The starting design was a nanobody directed at Immunity protein 35 from Pelagibius litoralis.

Starting nanobody: QVQLVESGGGLVQAGDSLRVSCAGSGFTFRNANLGWFRQAPGKEREFVASIGILNIKFYADSVRGRFTISRDNAESMMYLQMNSLKPEDTAVYYCAAGKFRRRFVGNEEEYQYWGQGTQVTVSS

Target: MPHDPKILERLRDATAALTRLERGEEPSPEELKAAPKLDWWYLTEHHGALALGGVVTGHPTLPEGAHIYTSCLLWVAEDQRAARTLSRFYRLGTPLDDVLATKN

Every structure and outcome described here came from computation, not measurement. Residues are numbered sequentially along each chain, without an antibody numbering scheme.

In the binder's CDR2, I53, L54 and I56 covered a hydrophobic patch formed by target W41, L43, L50, L73, W75 and V76. Binder K57 made a salt bridge with target E78 and a backbone hydrogen bond to Q80, while binder F58 lay against target W41, P95 and D97. In CDR3, F100 rested on target L43, T44, E45 and L50, and F104 met L100 on a target helix. Each step edited the template, meaning the best binder so far.

## Step 1: F104Y and V105I

Binder F104 leaned on target L100, and V105 grazed target D97. The pair of edits came out behind in the prediction. Y104 kept L100, both new residues contacted D97, and I105 made a backbone hydrogen bond to it. These added contacts did not explain the setback.

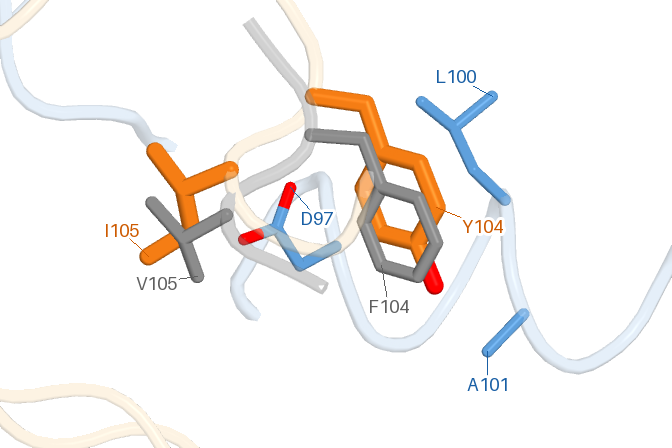
F104Y and V105I near target D97, L100 and A101, with old side chains gray, new ones orange and target residues blue. Here and below, any dashes link polar atoms that lie close in one sampled model; some don't hold up in repeat predictions, and the text doesn't count them.

## Step 2: F58L and F104Y

F104Y returned beside target L100, with an edit to the ring lying on target W41, P95 and D97. Together they were predicted to be severely damaging. No reliable pose emerged. Leucine may lack the broad face needed there, though F58L was never tested alone.

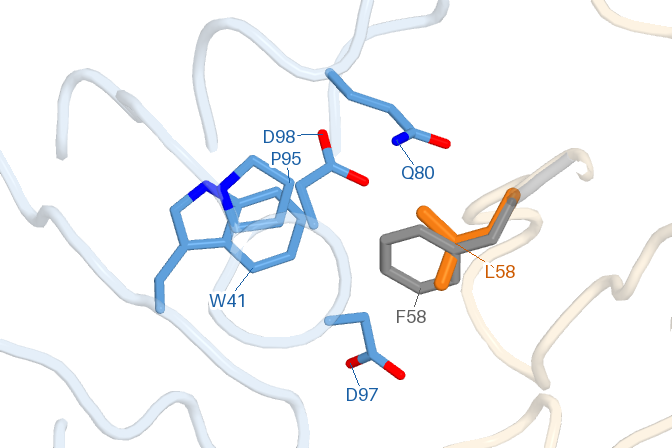
F58L, laid onto the template's pose, near target W41, P95 and D97.

## Step 3: R102E

Binder R102 only brushed target Y42, L43 and T44. Reversing its charge was computed to be unfavorable and left the pose uncertain. Repulsion from nearby target D97 was one possible cause.

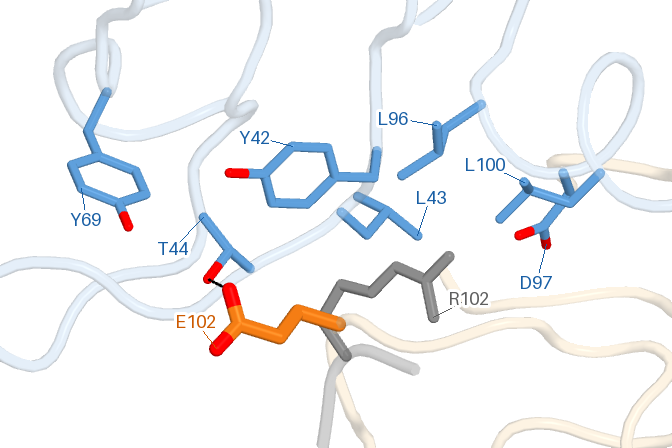
R102E beside target Y42, L43, T44 and D97.

## Step 4: V105L

Leucine replaced the valine that skimmed target D97. The prediction was essentially unchanged, and the template stayed. L105 made a backbone hydrogen bond to D97, an interaction that probably depended little on the side chain.

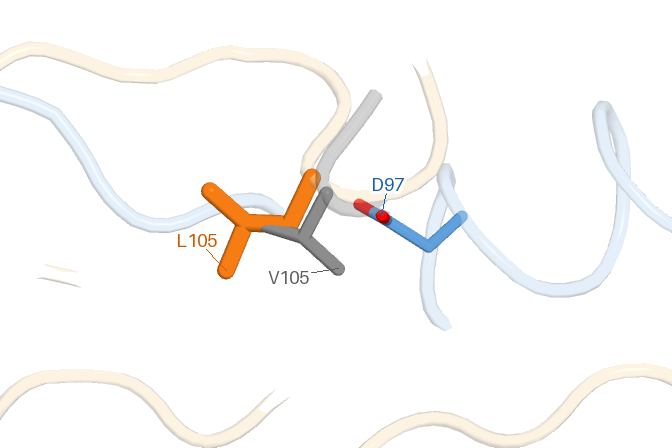
V105L next to target D97.

## Step 5: F104N

The binder's ring on target L100 became a small amide. This variant fell behind in the prediction, with no dependable placement. Asparagine presumably covered the target's leucine less well.

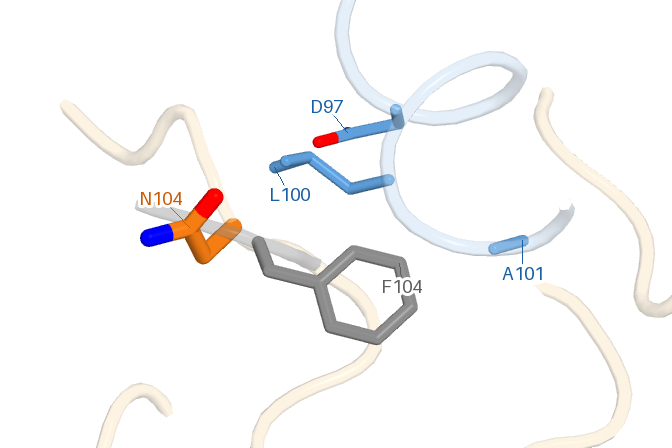
F104N near target D97, L100 and A101.

## Step 6: L54E and F104Y

Binder L54 nestled among target L50, L73, W75 and V76, while F104 touched target L100. Editing both was computed to be highly unfavorable, and the pose was unresolved. Burying a charge in that hydrophobic patch would be costly, although the tyrosine may have contributed.

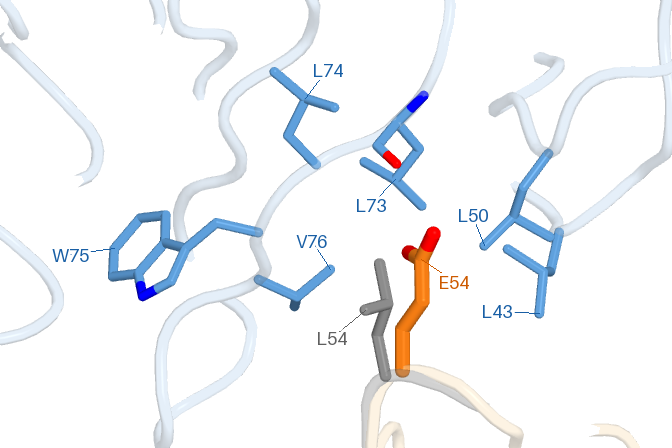
L54E, laid onto the template's pose, among target L50, L73, W75 and V76.

## Step 7: R101V and G106R

Neither binder R101 nor G106 had a consistent target contact. The variant came out ahead in the prediction and became the template. V101 lightly touched target L43 and T44. R106 hydrogen-bonded to the backbone of target D97, formed a salt bridge with D98 and lay against A101. Arginine plausibly suited this acidic helix, but neither edit was isolated.

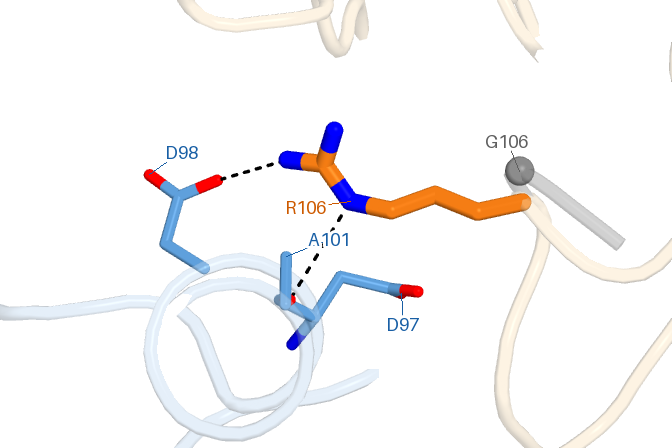
G106R beside target D97, D98 and A101.

## Step 8: G52Q

Binder G52 had no steady partner on the target. Glutamine was predicted to be advantageous and was carried forward. Q52 rested on target L43, perhaps filling empty space, and binder V101 settled against target L43, T44 and L50. In exchange, binder L54 left target V76, binder F100 left target L43, and binder R64 lost a salt bridge with target D98.

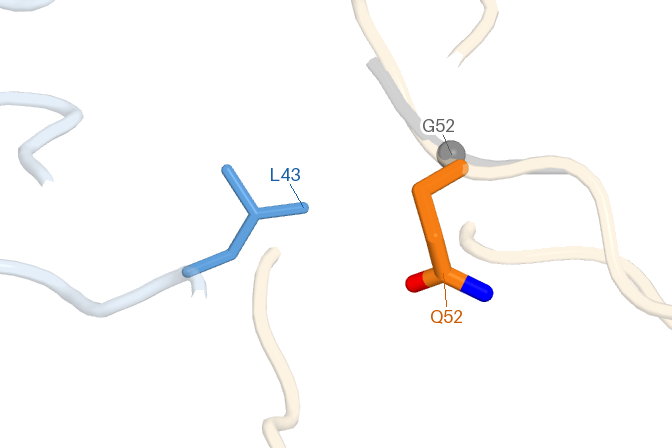
G52Q next to target L43.

## Step 9: I53P and R103P

Binder I53 touched target L50, while R103 lay on target Y42 and L96 and hydrogen-bonded to Y42. The prolines were computed to be favorable, and both joined the template. P53 met target L43, and P103 still covered Y42 and L96. Binder F104 gained a backbone hydrogen bond to target D97, while binder F58 left target W41. Proline restricts the backbone, so either edit may have steadied a useful loop shape.

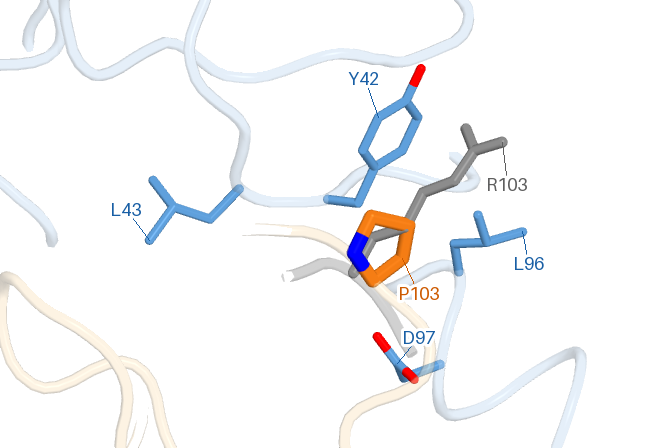
R103P near target Y42, L43, L96 and D97.

## Step 10: I56F and R102I

Binder I56 sat against target W41, L43 and V76, and R102 grazed L43. This pair came out far behind in the prediction. F56 kept those partners and added target L52, L73 and L92, while I102 made no lasting contact. Binder P53, V101 and P103 each lost some packing, suggesting that the bulky ring might have displaced the loops.

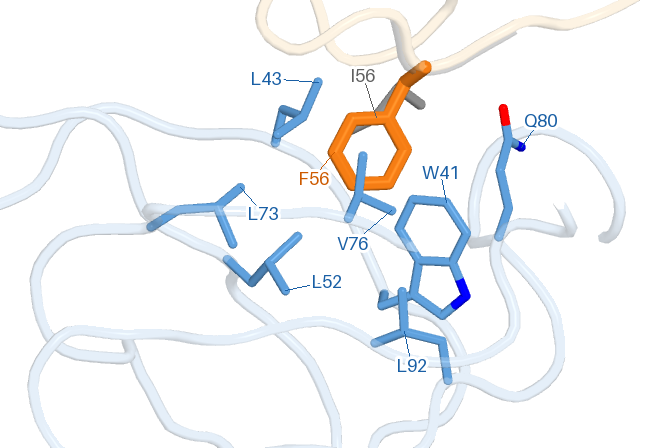
I56F among target W41, L43, L52, L73, V76 and L92.

## Step 11: V101H

Binder V101 lay across target L43, T44 and L50. Histidine was predicted to be damaging. It only brushed L43, and binder F104 lost its backbone hydrogen bond to target D97. The larger, more polar side chain probably fitted less snugly than valine.

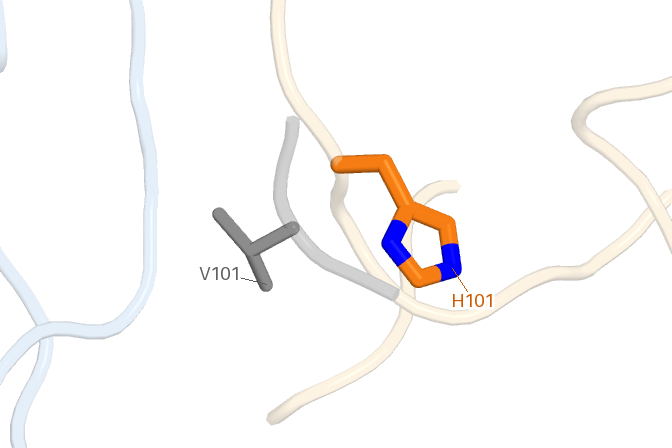
V101H, with the old binder laid onto the new pose and no target residue close enough to draw.

## Step 12: I56S and R106F

Binder I56 covered target W41, L43 and V76, and R106 engaged target D97, D98 and A101. Replacing both was computed to be strongly unfavorable, with no trustworthy pose. The variant likely gave up hydrophobic burial and charge pairing at once.

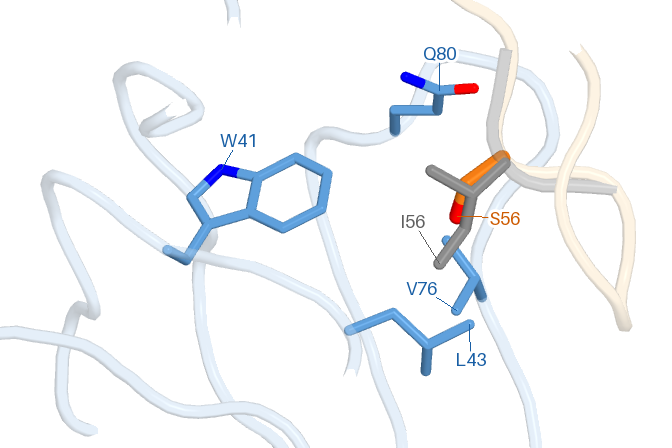
I56S, laid onto the template's pose, near target W41, L43 and V76.

## Step 13: Q52E and R106F

The arginine paired with target D98 again became phenylalanine, while the glutamine on target L43 became an acid. The prediction put this variant far behind, and its placement was unclear. A charge beside leucine, the lost salt bridge, or both could have been responsible.

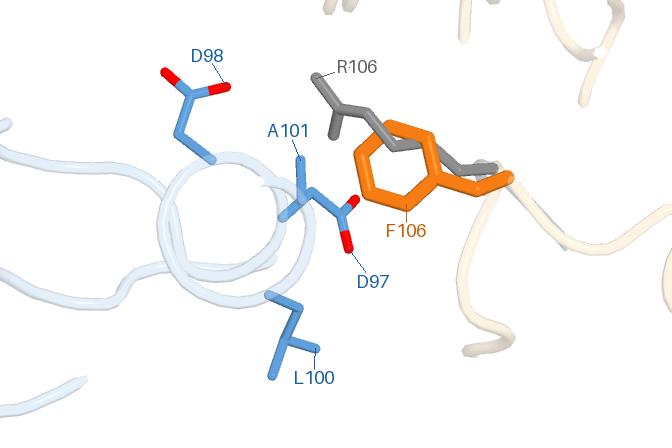
R106F beside target D97, D98, L100 and A101.

## Step 14: L54S and R106E

Binder L54 contacted target L50 and L73, while R106 held target D97, D98 and A101. These edits were predicted to be very damaging and yielded no convincing pose. Serine would cover less hydrophobic surface, and glutamate would probably repel the target's aspartates.

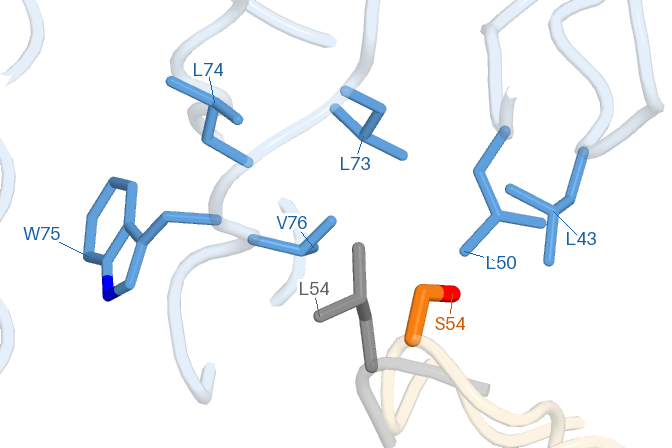
L54S, laid onto the template's pose, near target L50, L73, W75 and V76.

## Step 15: P103I

Binder P103 rested on target Y42 and L96. Isoleucine came out behind in the prediction. It kept both partners, but binder V101 left target L50, and binder F104 and V105 each lost an interaction with target D97. This suggested that proline helped position its neighbors.

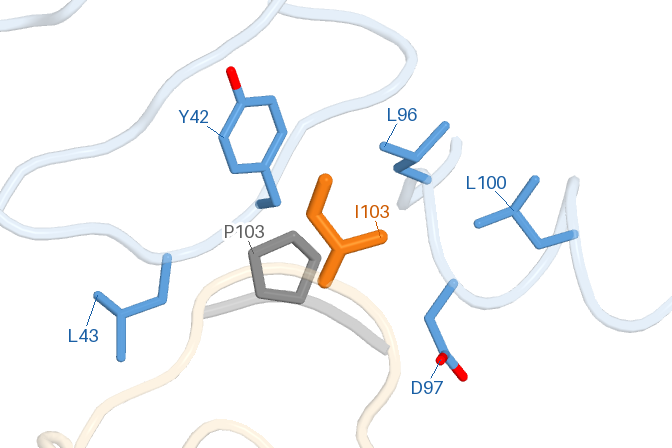
P103I near target Y42, L96 and D97.

## Step 16: P53A and L54V

Binder P53 touched target L43, and L54 touched target L50 and L73. Shrinking both was computed to be highly unfavorable. A53 shifted to target L50 and V54 to target V76, while binder V101 and F104 lost interactions. The smaller residues may have seated CDR2 differently, disturbing CDR3 too.

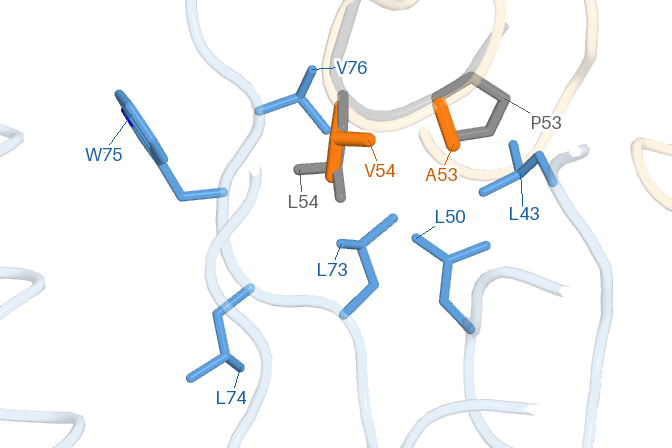
P53A and L54V near target L43, L50, L73 and V76.

## Step 17: P53F and R106G

These edits replaced the proline on target L43 and the arginine on target D97, D98 and A101. The variant finished far behind in the prediction. F53 merely grazed target L50, as G106 did D97. Binder R64 regained its salt bridge with target D98, but this and other gains apparently could not compensate.

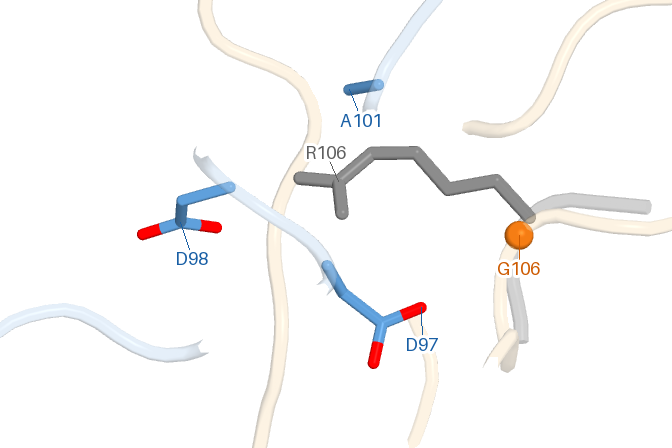
R106G beside target D97, D98 and A101.

## Step 18: Q52L and R106Y

Binder Q52 lay on target L43, and R106 engaged target D97, D98 and A101. The combination was predicted to be damaging. Binder L52 kept target L43, while Y106 rested on D97 and A101 and hydrogen-bonded to D98. Losing the salt bridge may have mattered, as may reduced packing by binder V101 and P103.

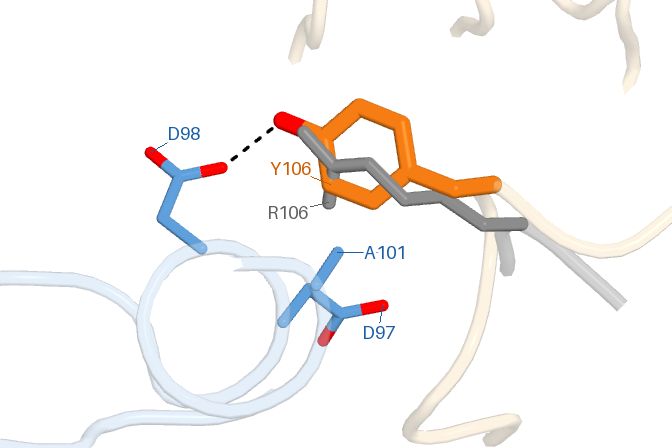
R106Y beside target D97, D98 and A101.

## The final design

The best design was the template from step 9, carrying G52Q, I53P, R101V, R103P and G106R. It came out far ahead of the start in the prediction, with a confidently modelled interface.

Final nanobody: QVQLVESGGGLVQAGDSLRVSCAGSGFTFRNANLGWFRQAPGKEREFVASIQPLNIKFYADSVRGRFTISRDNAESMMYLQMNSLKPEDTAVYYCAAGKFVRPFVRNEEEYQYWGQGTQVTVSS

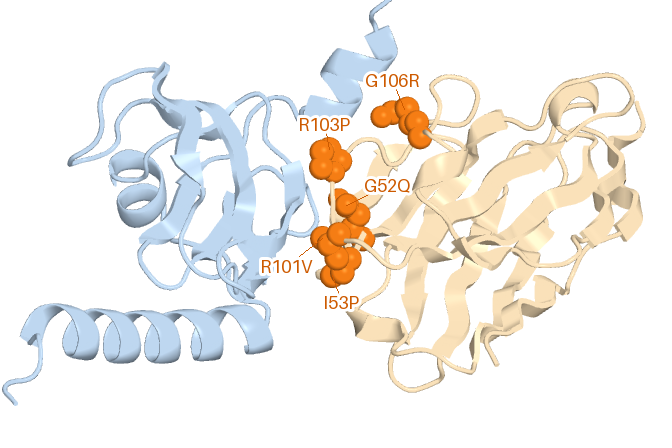
The final complex, with the target pale blue, the binder pale orange and side chains that differ from the start as orange spheres.

The predictions favored a binder that covered the target's hydrophobic strands and complemented its acidic helix. On the strands, this meant medium-sized aliphatic residues at binder L54 and I56, a compact V101, and Q52 and P53 against target L43. Binder K57 paired with target E78 but was never varied.

Toward the helix, the favored binder had phenylalanines at 58 and 104, a rigid P103 against target Y42 and L96, backbone hydrogen bonds from F104 and V105 to target D97, and a positive R106 beside target D98. Several of these preferences rested on paired edits, so individual contributions remained uncertain.

The predictions disfavored variants that put acids at binder 52, 54, 102 or 106, shrank L54, I56, F58 or F104, or placed aromatic rings at 53, 56, 101 or 106. They favored preserving the fit of both loops over simply adding contacts.